Mutating a nanobody against the ribonuclease VapC

The surface this nanobody covers on VapC, a bacterial ribonuclease, is mostly helical. It mixes leucines and aromatic rings with polar and charged side chains, including several arginines.

The target sequence is: MSFLLDTNVVSELRKPARRADPHVRSWVASRRPSDLYLSVITILEVERGIASLDRRDHIQAQRLQSWLDEQLLDAFAGRILPIDLAAARRAARLHVPDPRPERDALIAATATVNGLTVVTRNTRDFAVLGVAVVNPWESTPR

The starting nanobody is: DVQLQASGGGSVQAGGSLRLSCVASQNTEDFFSVGWYRQVPGSQRERVALINVLGIKYAGSVEGRFTISRDNAKNSIYLQMNNLKPEDSAVYYCRAADYESYWGQGTQVTVSS

Backbone model:
Amino acid sequence: MSFLLDTNVVSELRKPARRADPHVRSWVASRRPSDLYLSVITILEVERGIASLDRRDHIQAQRLQSWLDEQLLDAFAGRILPIDLAAARRAARLHVPDPRPERDALIAATATVNGLTVVTRNTRDFAVLGVAVVNPWESTPR
Amino acid sequence: DVQLQASGGGSVQAGGSLRLSCVASQNTEDFFSVGWYRQVPGSQRERVALINVLGIKYAGSVEGRFTISRDNAKNSIYLQMNNLKPEDSAVYYCRAADYESYWGQGTQVTVSS
């Protein structure tokens, strides 16, 4: 079984182990790295956050940029999924009958067309989009 | 400031074993990744083994022969090197990384035929 990690899971994994939620850490550790994927939307969100921080705190923004470029992208090399034609077509339909946040629709569509389960703290936001969802904050430790 | 101290290098004959140790000045789980790299003079450092938040990765050339491990109580990471080959001869460096990379001093491994 393979999983698409939402941005909030990535943010948790960035924390030192002693400050991260132990359920999230244990959940990730119980999986094969090859089963864990990111969406390019997560990369967009991380990069946008770094760019926004750079206006206020250039030194910290440079540190986060280095972490993104050298640690995160390396850890998920080959497992960062694009928004392809199939995902785009699926995402469009998720806005009917009720428009949804674009990011949620794109991530849910990416998961659907690739047969992945979405891993997120925000299970309600994704459950209404008809994708399989896991909340690792509520997982059993180990 | 983060400090890393690598040790355990030496000379062995092909087929032999060595265990490298690296002691960090803080808990190794404070970093996104920790690992071992090696360098032959005139070449770039190459990754040998890594522990990150997703798990353990090995270079293909050492998989099955080398084992990376961590002891959080001692702020240490280890590299157990079995069935050593002459092409494993290099200076070995430990690394810890999060927003920046911190490198230990090298320890020489020499494997003779």

Residues are numbered sequentially along each chain, not by an antibody scheme. The structures and outcomes here are all computed, not measured. Each step mutates the best design so far, called the template, and is compared with it.

1. The binder's Val53, in CDR2, rests on target Leu13. Its Tyr99, in CDR3, hydrogen-bonds to target Arg14 and lies against Arg14, Arg63, Leu64 and Trp67. Do Val53 to Thr and Tyr99 to Asp enhance predicted affinity? No, it is greatly diminished, and no reliable binding pose emerges. Both mutations put more polar groups against greasy surfaces, a plausible cost, though their effects cannot be separated.

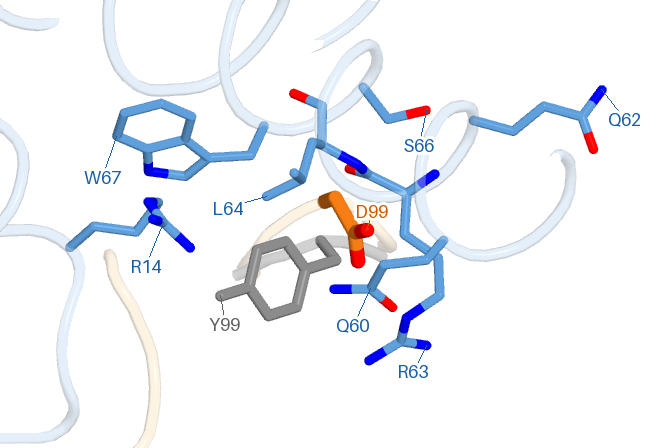
Tyr99 to Asp, laid onto the template's pose near target Arg14, Arg63, Leu64 and Trp67, with the old side chain gray, the new one orange and target residues blue. Each close-up shows one of several predicted models, with close polar atoms joined by dashes; a bond that most other predictions lack is treated as absent in the text.

2. Which direction does predicted binding move with Tyr99 to Met alone, replacing the ring that spans target Arg14, Arg63, Leu64 and Trp67? Upward. Methionine gives up the Arg14 contacts but keeps the other partners. A flexible, nonpolar chain probably fits this patch more comfortably than tyrosine does. The Met99 variant becomes the template.

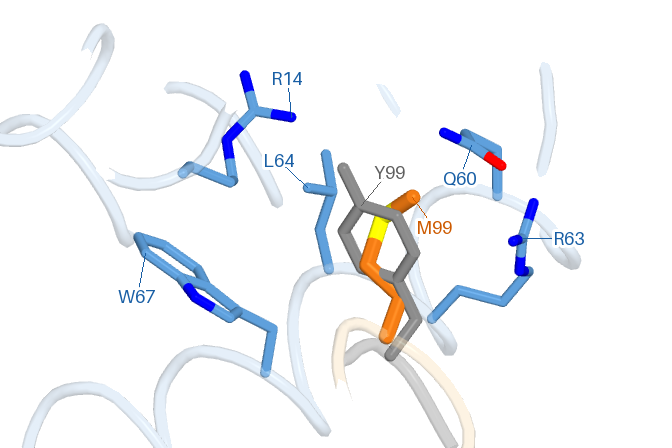
Tyr99 to Met, with target Arg14, Arg63, Leu64 and Trp67.

3. In CDR1, Glu29 makes a backbone-to-backbone hydrogen bond with target Ala17, while Phe32 sits against target Trp67, Gln71 and Ala75. If the binder carried Glu29 to Trp and Phe32 to Val, would its predicted binding get stronger? No, it would weaken sharply, and the model cannot place the binder with confidence. Valine may leave the ring's space unfilled, or tryptophan may crowd the loop.

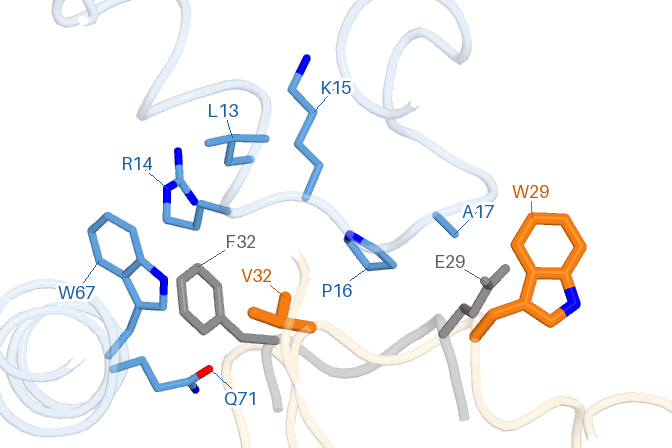
Glu29 to Trp and Phe32 to Val, with target Ala17, Trp67 and Gln71.

4. Phe32 to Ser replaces that same ring beside target Trp67, and Leu50 to Arg changes a CDR2 residue that only grazes target Asp74. Does this variant show enhanced affinity in the prediction? No, affinity falls steeply, with no dependable pose. Arginine near an aspartate looks attractive on paper, but any benefit may be swamped by the loss of aromatic packing.

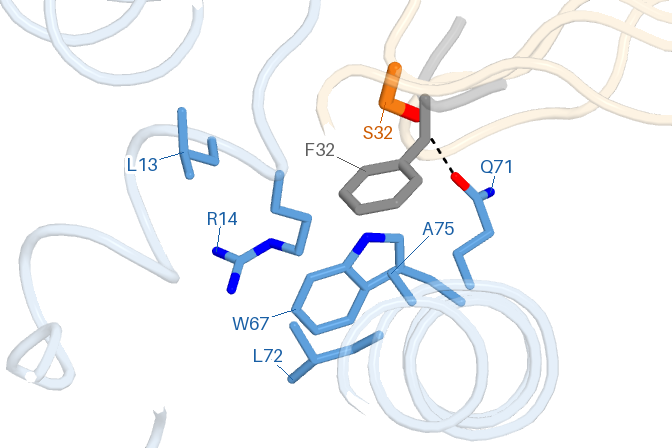
Phe32 to Ser, with target Leu13, Trp67, Gln71 and Ala75.

5. Phe32 to Trp enlarges the ring facing target Trp67, Gln71 and Ala75. Val53 to Ile lengthens a side chain that, in this template, just brushes target Leu13, Arg25 and Val28. Which way does modelled binding move? Downward. Trp32 keeps Trp67 and Gln71, reaches Leu13, Arg14 and Leu72, and loses Ala75, while Ile53 settles on Leu13. The added contacts do not explain the decline, though either larger residue could strain the fit.

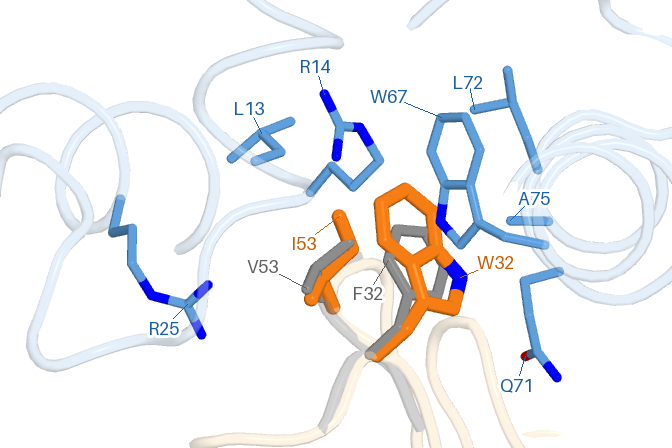
Phe32 to Trp and Val53 to Ile, with target Leu13, Arg14, Trp67, Gln71 and Leu72.

6. If the binder carried only Val53 to Met, at that light contact with target Leu13, Arg25 and Val28, would computed binding get stronger? No, it would be much weaker. Met53 presses on Leu13 and Arg25, and the backbone of binder Glu29 now bonds to Arg25. However, CDR1 loses the Glu29 bond to Ala17, Asp30's packing on Pro16 and Phe32's packing on Trp67. The longer chain seems to make its own contacts at the neighboring loop's expense.

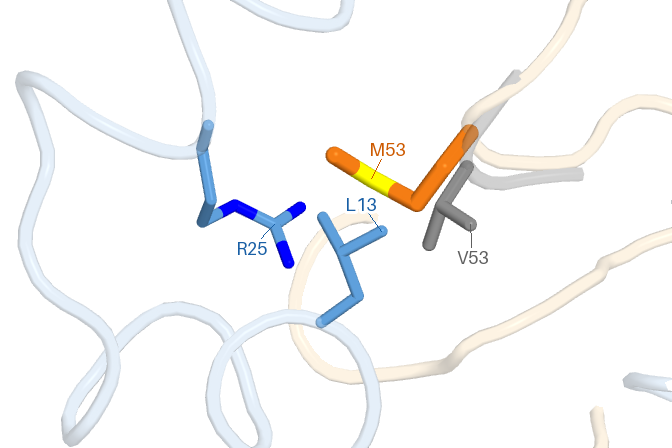
Val53 to Met, with target Leu13 and Arg25.

7. Ala97, in CDR3, makes only glancing contact with target Gln71. Does Ala97 to Gly enhance predicted affinity? No, it is heavily diminished, and the binder's placement becomes uncertain. So small a contact hardly accounts for this. Glycine gives the backbone more freedom, so the alanine may be helping CDR3 hold its shape.

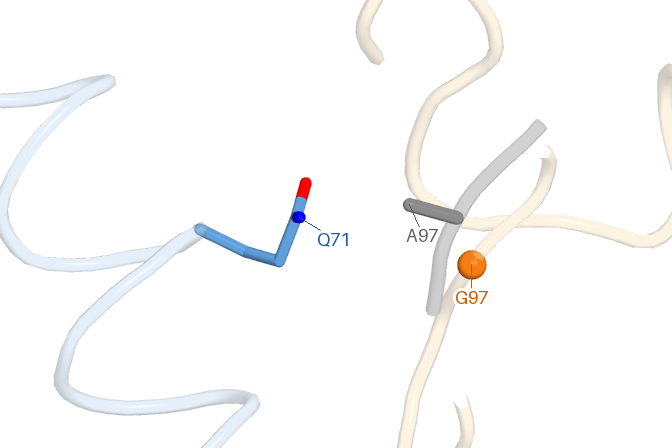
Ala97 to Gly, with target Gln71.

8. Ser33, in CDR1, hydrogen-bonds to target Gln71, and Glu100, in CDR3, forms a salt bridge with target Arg63. Where does predicted binding go with Ser33 to Gly and Glu100 to Val? Far downward, without a trustworthy pose. Neither new side chain can make the old polar interaction, but the pair does not reveal which mutation matters more.

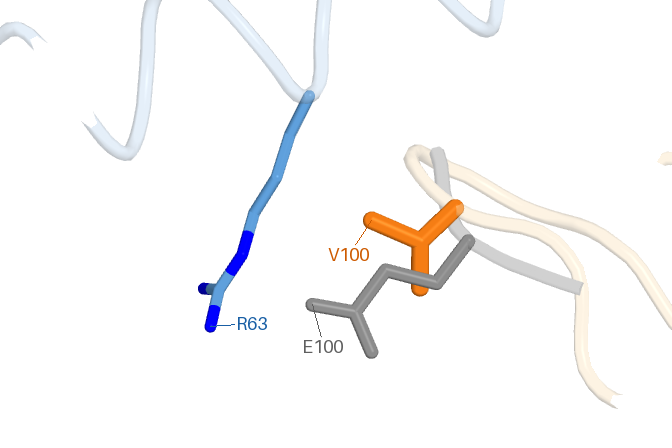
Glu100 to Val, with target Arg63.

9. Asp30, in CDR1, lies on target Pro16 and forms a salt bridge with Arg18, while Val53 skims target Leu13, Arg25 and Val28. Would Asp30 to Tyr with Val53 to Ile strengthen modelled binding? No, it would weaken greatly. Tyr30 instead lies against Arg25 and bonds to it through its backbone. Ile53 meets Leu13 and binder Met99 picks up Arg14, but the salt bridge and the Glu29 bond to Ala17 are gone. CDR1 appears to have slipped from a better position.

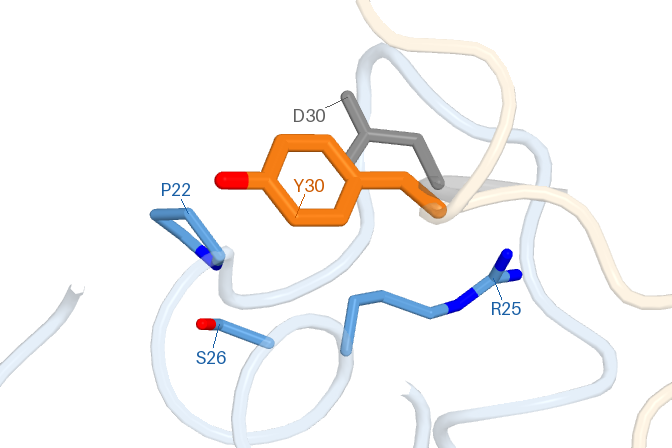
Asp30 to Tyr, with the old binder laid onto the new pose, near target Pro22, Arg25 and Ser26.

10. Gly55, in CDR2, is at the fringe of target Pro33, and Asp98, in CDR3, lightly touches target Trp67 and Gln71. Do Gly55 to Pro and Asp98 to Asn enhance computed affinity? No, it drops sharply, and no convincing pose is found. These faint contacts offer little explanation. Proline may forbid a backbone shape that glycine allows, or the aspartate may support its own loop.

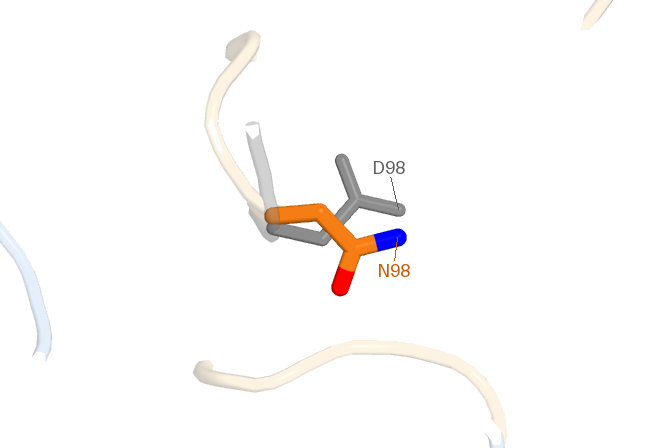
Asp98 to Asn, laid onto the template's pose, with no target residue close enough to draw.

11. Phe32 to Leu changes the residue against target Trp67, Gln71 and Ala75, and Met99 to Phe changes the one against target Arg63, Leu64 and Trp67. Which direction does predicted binding take? Steeply downward, with the pose left unresolved. Both positions remain hydrophobic, which suggests that shape matters around Trp67, although either mutation could be responsible.

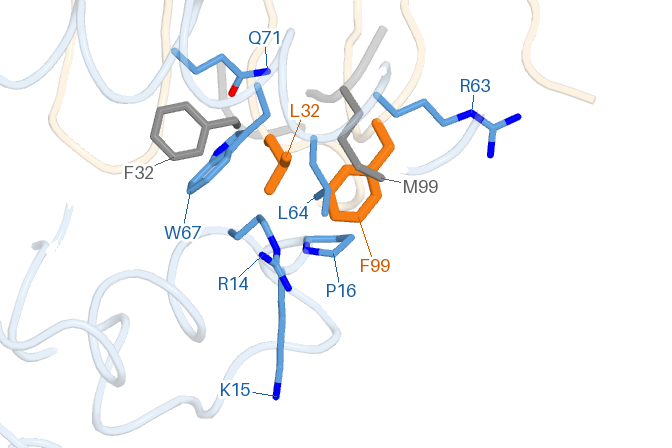
Phe32 to Leu and Met99 to Phe, with target Arg63, Leu64, Trp67 and Gln71.

12. If the binder carried Asp30 to Glu, lengthening the acid that meets target Pro16 and Arg18, would its expected binding get stronger? No, it would weaken. Glu30 keeps the Pro16 contact and the salt bridge, and also packs against Arg18 and bonds to its backbone. Yet binder Glu29 trades its backbone bond with Ala17 for one with Arg25. The extra carbon probably nudges the loop out of position.

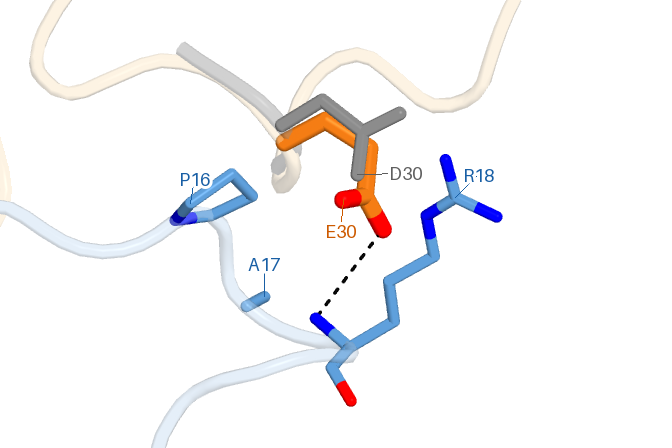
Asp30 to Glu, with target Pro16, Ala17 and Arg18.

13. In CDR3, Arg95 forms a salt bridge with target Glu70, and Glu100 forms one with target Arg63. Do Arg95 to Tyr and Glu100 to Gly enhance predicted affinity? Yes, it is enhanced, despite the loss of both bridges. Tyr95 hydrogen-bonds to target Gln71, binder Ala97 now packs against that same glutamine, and Gly100 scarcely reaches Arg63. A closer fit around Gln71 may outweigh the charge pairs, though neither mutation can claim the credit alone. Both join Met99 in the new template.

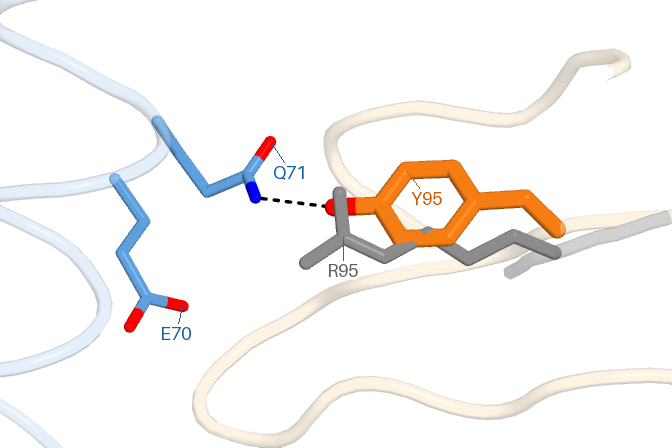
Arg95 to Tyr, with target Glu70 and Gln71.

14. Met99 lies against target Arg63, Leu64 and Trp67. Which way does Met99 to Glu move modelled binding? A long way down. The binder shifts, and Glu99 finds a salt bridge with target Arg19, packing on Arg14 and Pro16, and a backbone bond with Arg14. Meanwhile, binder Glu29 loses Ala17, and Asp30 loses Pro16 and Arg18. A charge seems poorly suited to the Leu64 and Trp67 patch, consistent with the aspartate in step 1.

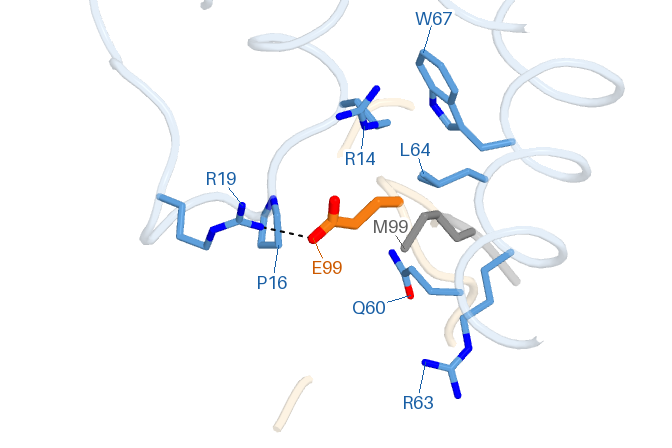
Met99 to Glu, with target Arg14, Pro16, Arg19, Leu64 and Trp67.

15. Would Asp30 to Asn, a neutral residue of similar size beside target Pro16 and Arg18, make predicted binding stronger? No, weaker. Asn30 still rests on Pro16, and the backbone of binder Glu29 gains a bond to Arg25, but the Arg18 salt bridge disappears. Read alongside step 12, this suggests that the position needs both aspartate's charge and its short reach.

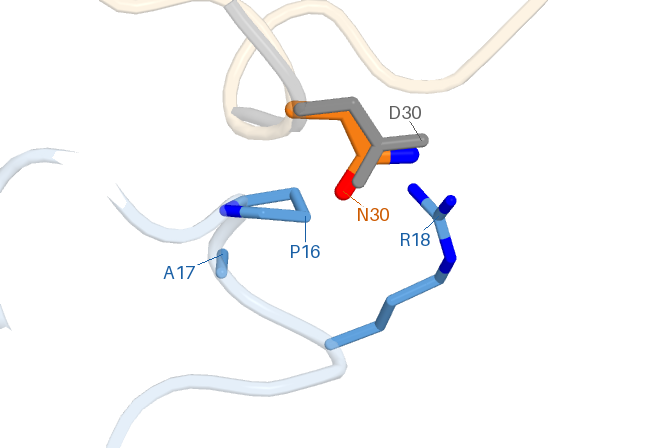
Asp30 to Asn, with target Pro16, Ala17 and Arg18.

16. Asp30 to Gly removes the side chain meeting target Pro16 and Arg18, and Tyr102 to Arg changes a CDR3 residue that only brushes target Arg63. Is computed affinity enhanced? No, it is greatly diminished. The pose shifts, with the Gly30 backbone bonding to Arg25 and Arg102 close to the like-charged Arg63. Binder Phe32 gains packing on Leu72 and Tyr95 on Gln71, but Met99 leaves Arg63, Leu64 and Trp67. The missing salt bridge and the repulsion may both contribute.

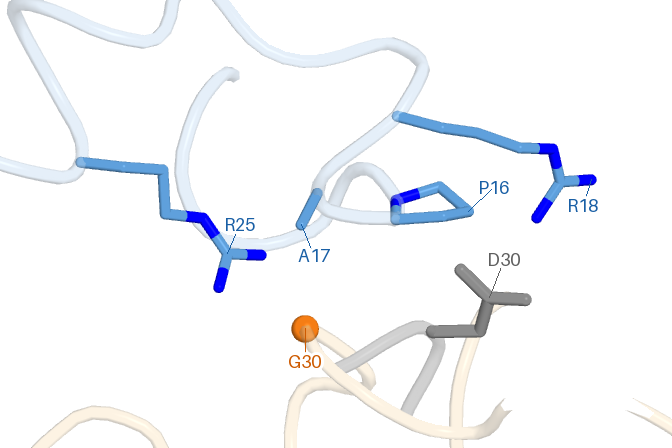
Asp30 to Gly, with target Pro16, Arg18 and Arg25.

The best design overall comes from step 13 and carries Arg95 to Tyr, Tyr99 to Met and Glu100 to Gly. It has a confidently modelled interface and is predicted to bind better than the starting nanobody.

Its sequence is: DVQLQASGGGSVQAGGSLRLSCVASQNTEDFFSVGWYRQVPGSQRERVALINVLGIKYAGSVEGRFTISRDNAKNSIYLQMNNLKPEDSAVYYCYAADMGSYWGQGTQVTVSS

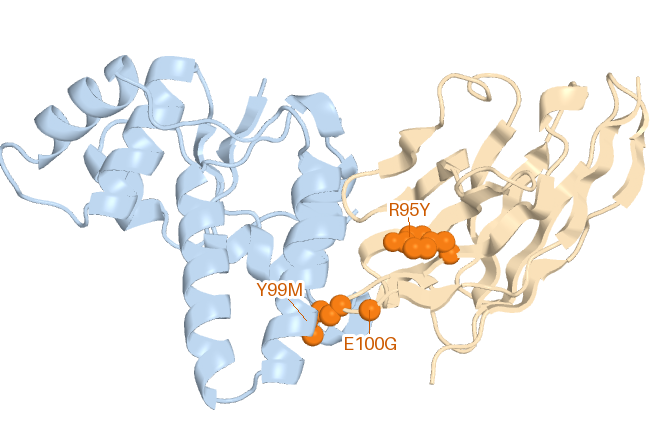
The final complex, with the target pale blue, the binder pale orange and the side chains that differ from the start as orange spheres.

The predictions favor well-fitted nonpolar side chains around target Trp67: methionine at binder position 99, which also covers Arg63 and Leu64, and phenylalanine at 32, although that position is never mutated alone. Around target Gln71, they favor hydrogen bonds from Ser33 and Tyr95, with Ala97 packed alongside. Tyr95 comes paired with Gly100, and that combination does without the salt bridges to target Glu70 and Arg63.

At target Arg18, the models prefer a short acid, Asp30, with binder Glu29 bonded to the backbone of Ala17. They also favor a compact Val53 beside target Leu13. The best design further has Leu54 against target Pro33, Ala75 and Phe76, and Arg47 and Lys57 paired with target Asp74, though no step tests those binder positions.

The predictions argue against an acid at 99, extra length at 30 or 53, glycine at 97 and, more tentatively, a positive charge near target Arg63. Above all, they disfavor new contacts that come at the cost of the binder's hold on Ala17, Arg18 and Trp67.